Variants of a minibinder against a bacterial phosphoribosyltransferase domain-containing protein

The target is a bacterial phosphoribosyltransferase domain-containing protein.

Target sequence: MLRTASLRSSRDRLTAAVKTIQNVQRAGEATFLTDGIYRDGQLFRFACSDLNERYARRRINWVVAYDSTSLPLASPLAYHLGTGLAVLQPSARGPLLDVNTIPAGNRILLVADILDRGTQLASAAAILRKSQGELIEIVTLLEIVASAGAKTLAPVCTYSVCQVG

Starting binder: SLSPLSHVLSLIIAIARVQAGLAGAAELRRAHDAVKRLFIEGEADTSGVSDDDLELIQAAYERSAELLREAEERERRQ

Computed backbone of the complex, before any changes:
């Protein structure tokens, strides 16, 4: 027995989407969970479509996830672009990148979940820049702008699907 | 710069943050105004955007307008 909802109002869908990305509150602080974006098919599609459009004609050869938290964003992008997919961190679950095997001139995206201060991503970028490949851009789902991570990563270009702060 | 749909995602996140007390009017205003320019004032090409997506975008725009009025009124009373 199925009941058709009397309303599929835009406000009900927005409320559900907002609830999906809200965190458990702490006194004076709340943490923003990116998992809520991945769990909501409409929000996840917005993020993936943005990246697909941006990189469709950039001749990317490798999509490299920083760690396991980056795979939900990196995997659909690599699939869409028809690239190799690898993970950078040895502790991550997934196909570990051997940077010494990257062919000369191959074009690389480094994908992370969140851009905060950028210090961990700077170390990752340094590893990739020692390869024969070219690190084209560091891609993140969510940038916390007040933390100035993009400045930390300069001169490597960064792109974030969405921004807060 | 963000693509048109990325601005929508940023607006929805800003709504969530304001509703949780983690952000104020300025953050919401920036995201609201970007979506207004792109989707309400017609700067973005929406021919590939589904009706369901357009409805969500409209709802986010209307909700953020409500929250901005409330937040800016609250700040004036202080």
């Amino acid at each position: 027995m199925l009941r058709t909802a009397s309303l599929r109002s835009s406000r009900d869908r927005l409320t559900a989407a907002v609830k999906t990305i809200q965190n458990v509150q702490r006194a004076g602080e709340a943490t923003f969970l990116t998992d809520g974006i991945y769990r909501d098919g409409q929000l996840f599609r917005f993020a993936c479509s943005d990246l697909n459009e941006r990189y469709a004609r950039r001749r990317i050869n490798w999509v490299v996830a920083y760690d396991s938290t980056s795979l939900p964003l990196a995997s659909p992008l690599a699939y869409h672009l028809g690239t190799g997919l690898a993970v950078l961190q040895p502790s991550a679950r997934g196909p570990l990148l051997d940077v010494n095997t990257i062919p000369a001139g191959n074009r690389i995206l480094l994908v992370a979940d969140i851009l905060d201060r950028g210090t961990q991503l700077a170390s990752a970028a340094a590893i990739l820049r020692k390869s024969q490949g070219e690190l084209i851009e560091i891609v993140t789902l969510l940038e916390i702008v007040a933390s100035a991570g993009a400045k930390t990563l300069a001169p490597v270009c960064t792109y974030s699907v969405c921004q807060v702060g | 710069s963000l693509s048109p749909l990325s601005h929508v995602l940023s607006l929805i996140i800003a709504i969530a943050r304001v509703q949780a007390g983690l952000a104020g009017a300025a953050e919401l205003r920036r995201a609201h105004d970007a979506v207004k320019r792109l989707f309400i004032e017609g700067e973005a090409d929406t021919s590939g955007v589904s009706d369901d997506d357009l409805e969500l975008i409209q709802a986010a725009y209307e909700r953020s307008a409500e929250l901005l009025r409330e937040a800016e009124e609250r700040e004036r009373r202080q």

All structures and outcomes here are computed predictions, plausible but untested by experiment.

The first round makes two changes to the starting binder, L2F and L56H. Leu2, in the binder's opening loop, rests against target Gln163, while Leu56 on helix 3 sits among target Leu14, Gln42 and Phe46. The pair is predicted to be severely damaging, so the starting design remains the parent, the best design so far. The variant cannot be placed reliably on the target, which leaves no contacts to show which change is responsible.

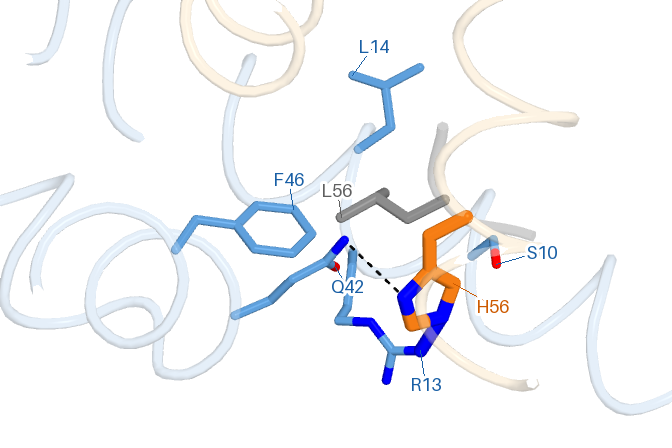
L56H near target Leu14, Gln42 and Phe46, with the old side chain gray, the new one orange and target residues blue. Only one of the repeated predictions is pictured each time, with dashes for its possible hydrogen bonds; only those that persist from model to model count as bonds in the text.

Round two combines L22V, in a binder loop, with E27I on helix 2. Leu22 only grazes target Gln25 and Glu29, as Glu27 does target Val164 and Gly165. The result is computed to be unfavorable, and both are dropped. Val22 still brushes Gln25, but Ile27 makes no lasting contact. Such faint interactions explain little, though a β-branched isoleucine may suit the helix less well than glutamate.

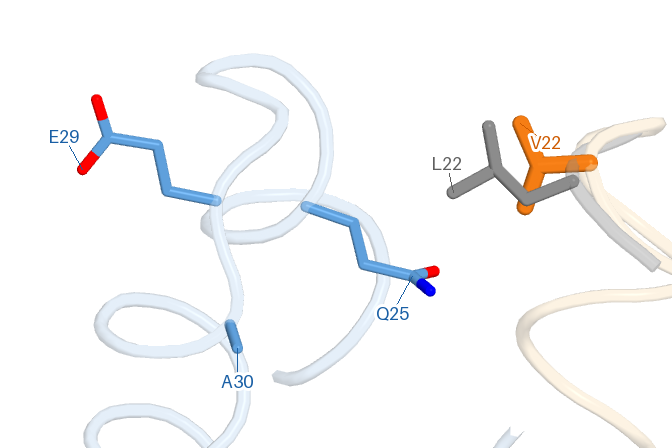
L22V beside target Gln25, Glu29 and Ala30.

Next come L2M and E66L, replacing the leucine against target Gln163 and a helix 3 glutamate that forms a salt bridge with target Arg11. They are predicted to be tolerated, with no real gain, so the parent stays. Met2 skims target Asp50, Tyr159 and Val161, and Leu66 has no stable partner. Binder Glu62 takes over the salt bridge and binder Arg63 gains a hydrogen bond to target Thr15, which may offset the loss.

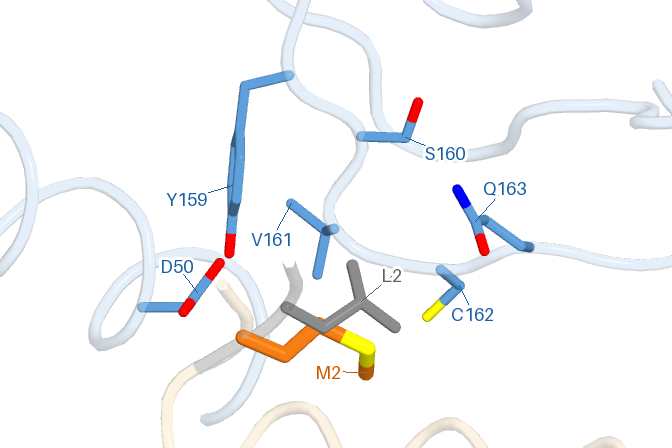
L2M with target Asp50, Tyr159, Val161 and Gln163.

Round four makes L56F alone, at the leucine lying among target Leu14, Gln42 and Phe46. This is computed to be favorable, and the variant becomes the parent. Phe56 keeps those neighbors and also reaches target Arg13 and Leu43. The broad ring probably fills this largely nonpolar patch more completely, even though binder Ile12 and Ala59 lose touch with Leu14.

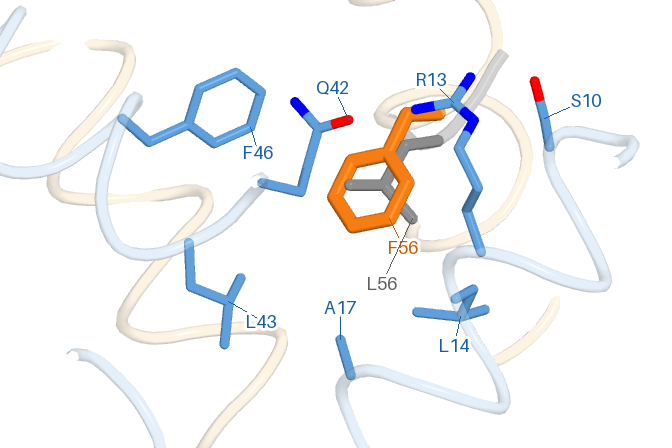
L56F among target Arg13, Leu14, Gln42, Leu43 and Phe46.

Round five pairs S6Y with Q19S, both on helix 1. Binder Ser6 hydrogen-bonds to target Asp50, Tyr159 and the backbone of Val161, while Gln19 lies just within reach of target Val18 and Gln22. The predicted effect is neutral, and neither is kept. Tyr6 leans on target Val161 and Gln163, hydrogen-bonding to the latter, and Ser19 bonds to Gln22, but binder Leu2 loses its contact with Gln163. It looks like an even exchange.

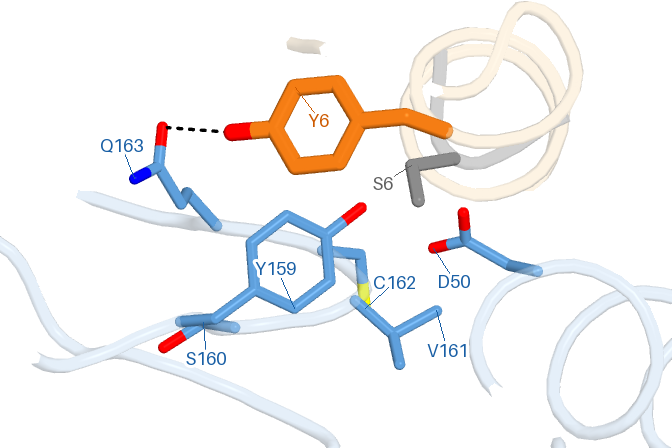
S6Y beside target Asp50, Tyr159, Val161 and Gln163.

S10T follows, at a helix 1 serine that hydrogen-bonds to the backbone of target Gln163. Predicted to be advantageous, it joins Phe56 in the parent. Thr10 makes the same bond, and binder Ile12 regains target Leu14. The added methyl may hold the hydroxyl in a useful orientation or subtly adjust how the helix sits.

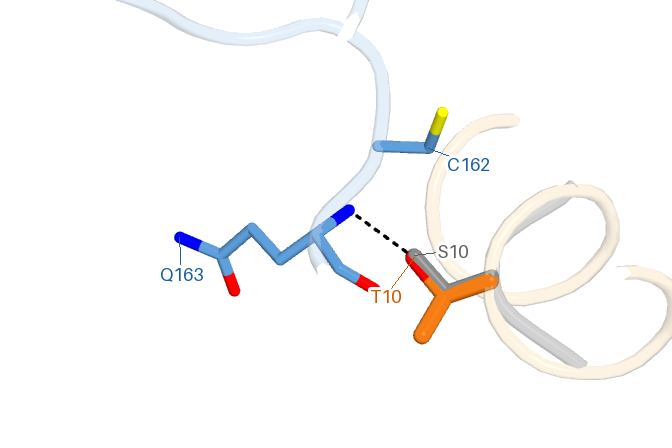
S10T next to target Cys162 and Gln163.

Round seven tries L9K on helix 1, where the parent's leucine nestles against target Leu43, Phe46 and Ala47. The change is computed to be strongly unfavorable and is discarded. No dependable bound arrangement emerges. A likely cause is the cost of pulling a charged amine out of water into a nonpolar site with nothing to pair with.

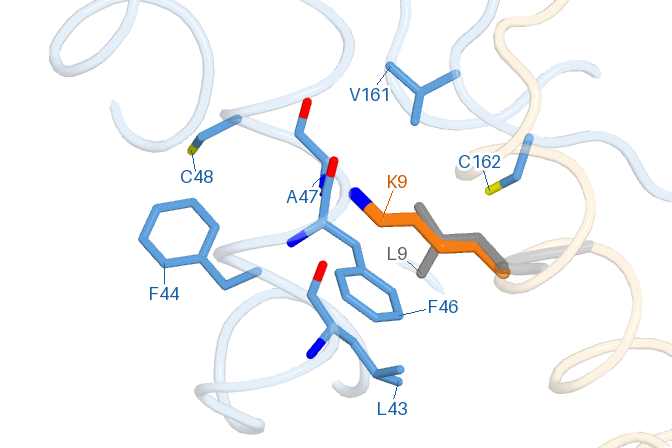
L9K laid onto the parent's pose, near target Leu43, Phe46, Ala47 and Cys162.

Its neighbor, binder Val8, touches target Phe46, and round eight changes it with V8Y. The prediction is that this is highly damaging, so valine stays. Tyr8 still meets Phe46, but binder Ile12 loses target Leu14 while binder Ile13 picks up target Ile37. The bulky ring may nudge helix 1 out of place, although these modest shifts hardly account for so large a penalty.

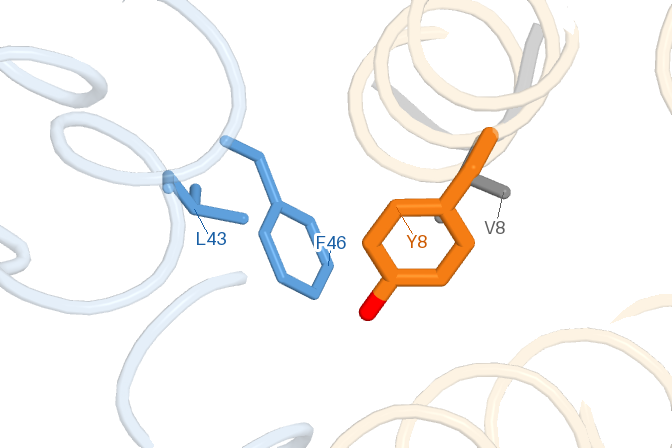
V8Y with target Leu43 and Phe46.

In round nine, I12E replaces the helix 1 isoleucine that spans target Leu14 and Leu43. It is computed to be very unfavorable and is not kept. Glu12 retains only Leu43, and the binder shifts: its Ile15 and Ala16 let go of target Val18, Ile21 and Gln22, while its Arg17 forms a salt bridge with target Glu29. The rearrangement plausibly reflects how poorly a carboxylate fits between leucines.

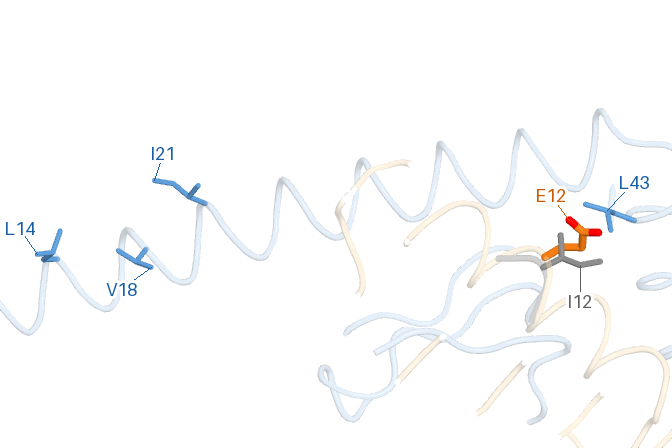
I12E near target Leu14, Val18, Ile21 and Leu43.

Round ten makes F56I, at the ring that contacts target Arg13, Leu14, Gln42, Leu43 and Phe46. This is predicted to be severely damaging, and the parent keeps Phe56. Ile56 reaches neither leucine, and binder Leu9 and Ile15 lose target Phe46 and Val18, respectively. With both leucine and isoleucine trailing phenylalanine, the site seems to reward reach and shape as well as hydrophobicity.

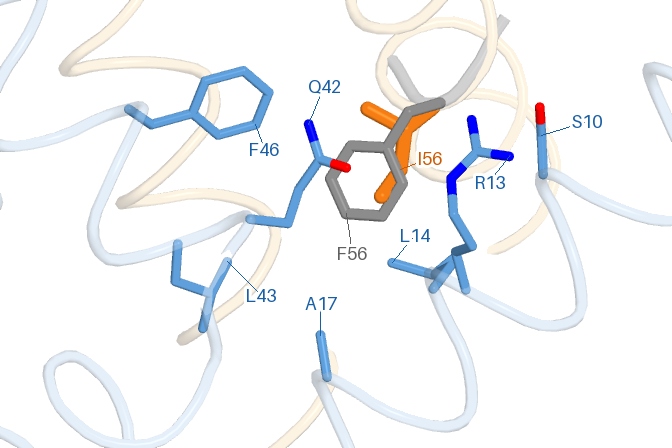
F56I among target Arg13, Leu14, Gln42, Leu43 and Phe46.

Round eleven returns to the isoleucine between target Leu14 and Leu43 with I12L. The swap is computed to be unfavorable, so Ile12 remains. Leu12 touches the same residues, and the binder even gains contacts elsewhere, so the contacts do not explain the result. Isoleucine's branching may simply fit the space better.

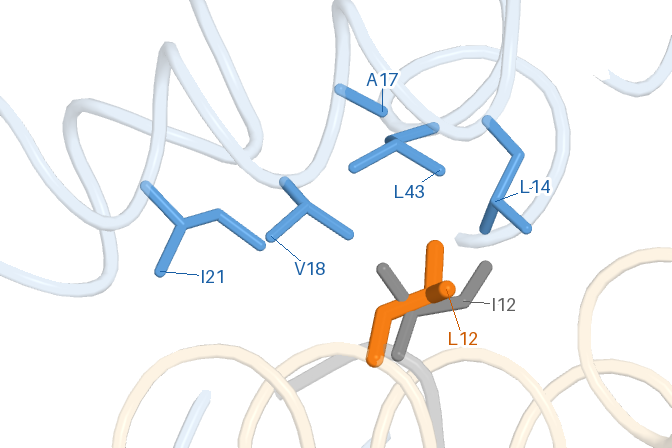
I12L beside target Leu14, Ala17 and Leu43.

Round twelve brings L5Y on helix 1 together with A59V on helix 3. In the parent, Leu5 lies against target Phe46, and Ala59 against target Ser10 and Arg11. The combination is predicted to be advantageous, and both carry forward. Tyr5 extends past Phe46 to target Ser49, Asp50 and Glu53, while Val59 keeps alanine's partners. Binder Glu55 now engages target Leu7 and Ser10, and binder Gln19 bonds to target Gln22, though some contacts lapse, including binder Asp53's bond to target Gln42. Fuller packing at either site could explain the gain.

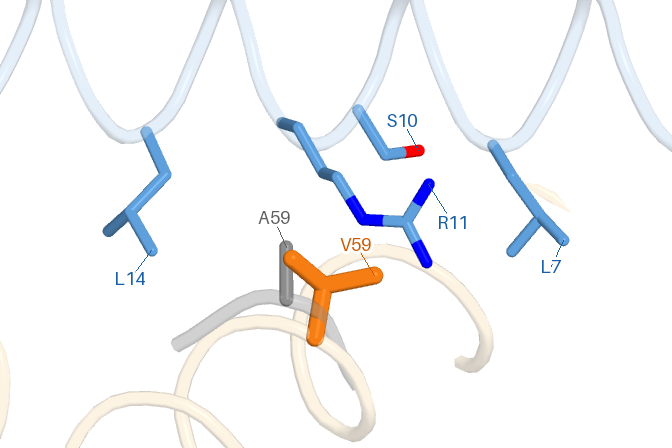
A59V with target Leu7, Ser10, Arg11 and Leu14.

Round thirteen couples S3G with V59A. Ser3, in the binder's opening loop, hydrogen-bonds to target Asp50, and Val59 sits against target Ser10 and Arg11. Together they are computed to be unfavorable, leaving the parent as it is. Gly3 bonds through its backbone to target Tyr159 instead, and Ala59 keeps the same neighbors, but binder Glu55 loses target Leu7. The cost could come from the missing hydroxyl, a floppier loop or thinner packing along helix 3.

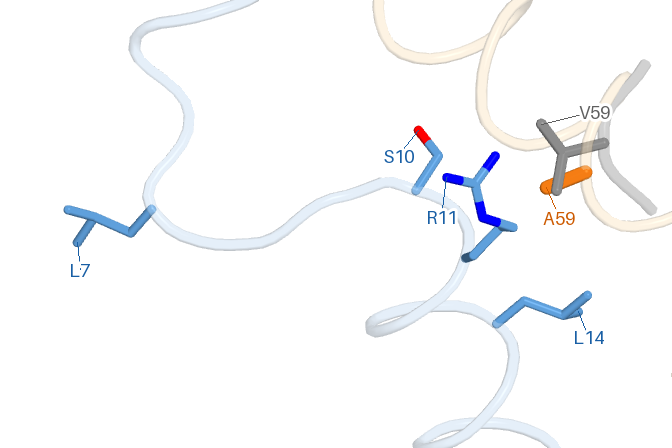
V59A with target Leu7, Ser10, Arg11 and Leu14.

R17Y and A60L come next. Arg17 on helix 1 lies along target Val164, and Ala60 on helix 3 touches target Leu14. Both are set aside, as the pair is predicted to be very damaging. Tyr17 adds a hydrogen bond to target Gln25 and Leu60 still meets Leu14, but binder Thr10 loses its bond to the target backbone and binder Ile12 loses Leu14. Either new side chain might be levering helix 1 out of position.

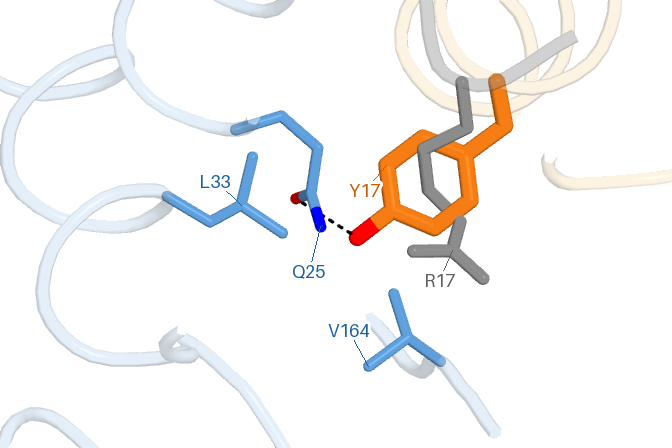
R17Y near target Gln25, Leu33 and Val164.

Round fifteen makes the adjacent changes Y5L and S6G. The parent's Tyr5 covers target Phe46, Ser49, Asp50 and Glu53, while its Ser6 now simply rests against target Val161. This is computed to be favorable and gives a new parent. Leu5 keeps only Phe46, and Gly6 makes scant contact, yet binder Leu2 and Leu9 gain target Cys162 as binder Ile13 loses it, and binder Asp53 bonds to target Gln42 again. Less bulk may let the start of helix 1 settle closer, though neither change can be credited alone.

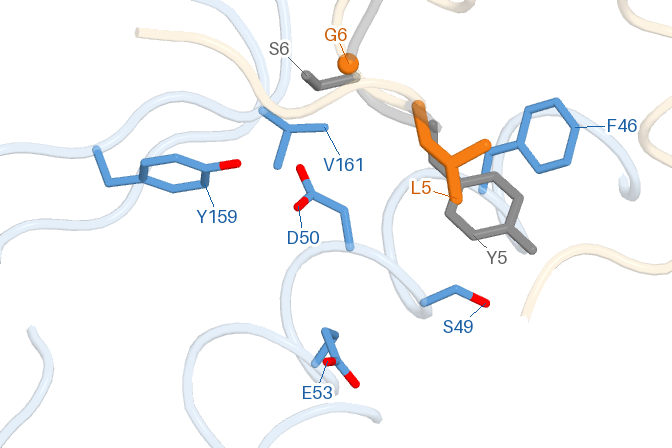
Y5L and S6G beside target Phe46, Ser49, Asp50, Glu53 and Val161.

Round sixteen tries R63M, at a helix 3 arginine lying against target Leu14. It is predicted to be tolerated without improving on the parent, which keeps arginine. Met63 makes the same contact, while binder Glu55 loses some packing against target Ser10. The arginine probably contributes through its aliphatic stem, which methionine can mimic.

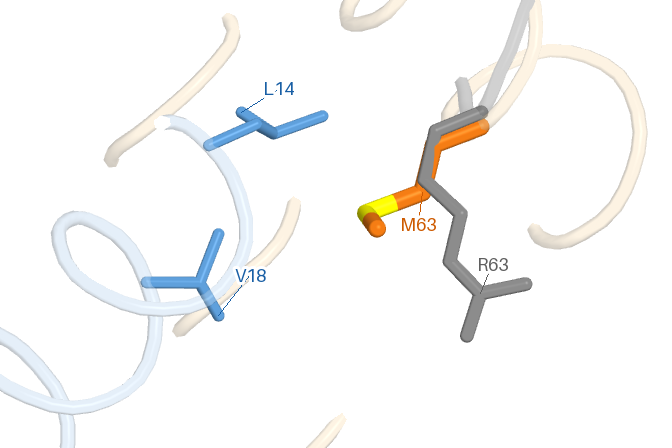
R63M next to target Leu14 and Val18.

The best design overall comes from round fifteen. It differs from the start by S6G, S10T, L56F and A59V, and is computed to be far more favorable, with a confidently modelled interface.

Final binder: SLSPLGHVLTLIIAIARVQAGLAGAAELRRAHDAVKRLFIEGEADTSGVSDDDLEFIQVAYERSAELLREAEERERRQ

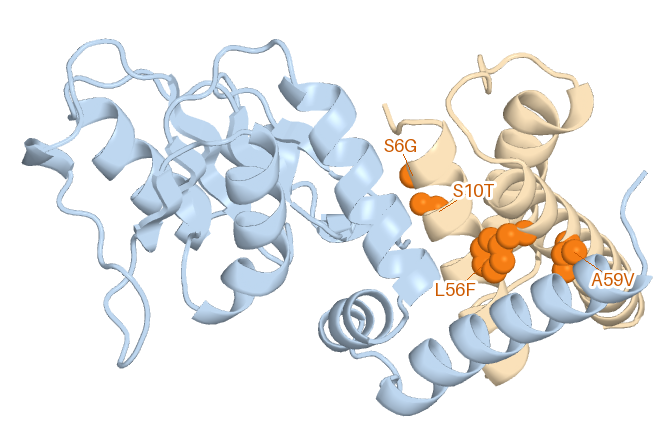
The whole final complex, with the target pale blue, the binder pale orange and side chains that differ from the start as orange spheres.

The predictions favor a binder whose helices 1 and 3 share a closely fitted nonpolar core over target Leu14, Leu43 and Phe46. On the binder, that means phenylalanine at 56, leucine at 9, isoleucine in preference to leucine at 12, and a compact valine at 8. Around this core they favor Thr10, with its hydroxyl on the backbone of target Gln163, and the best design also pairs binder Ser3 with target Asp50 and binder Asp53 with target Gln42 and Arg45. Binder Val59, and Leu5 with Gly6, are supported only by paired changes, while positions 63 and 66 appear able to give up their charges.

The predictions argue against lysine at binder position 9, glutamate at 12, tyrosine at 8, a smaller aliphatic residue at 56, and Tyr17 combined with Leu60. Extra contacts at the rim are not expected to make up for a disturbed core.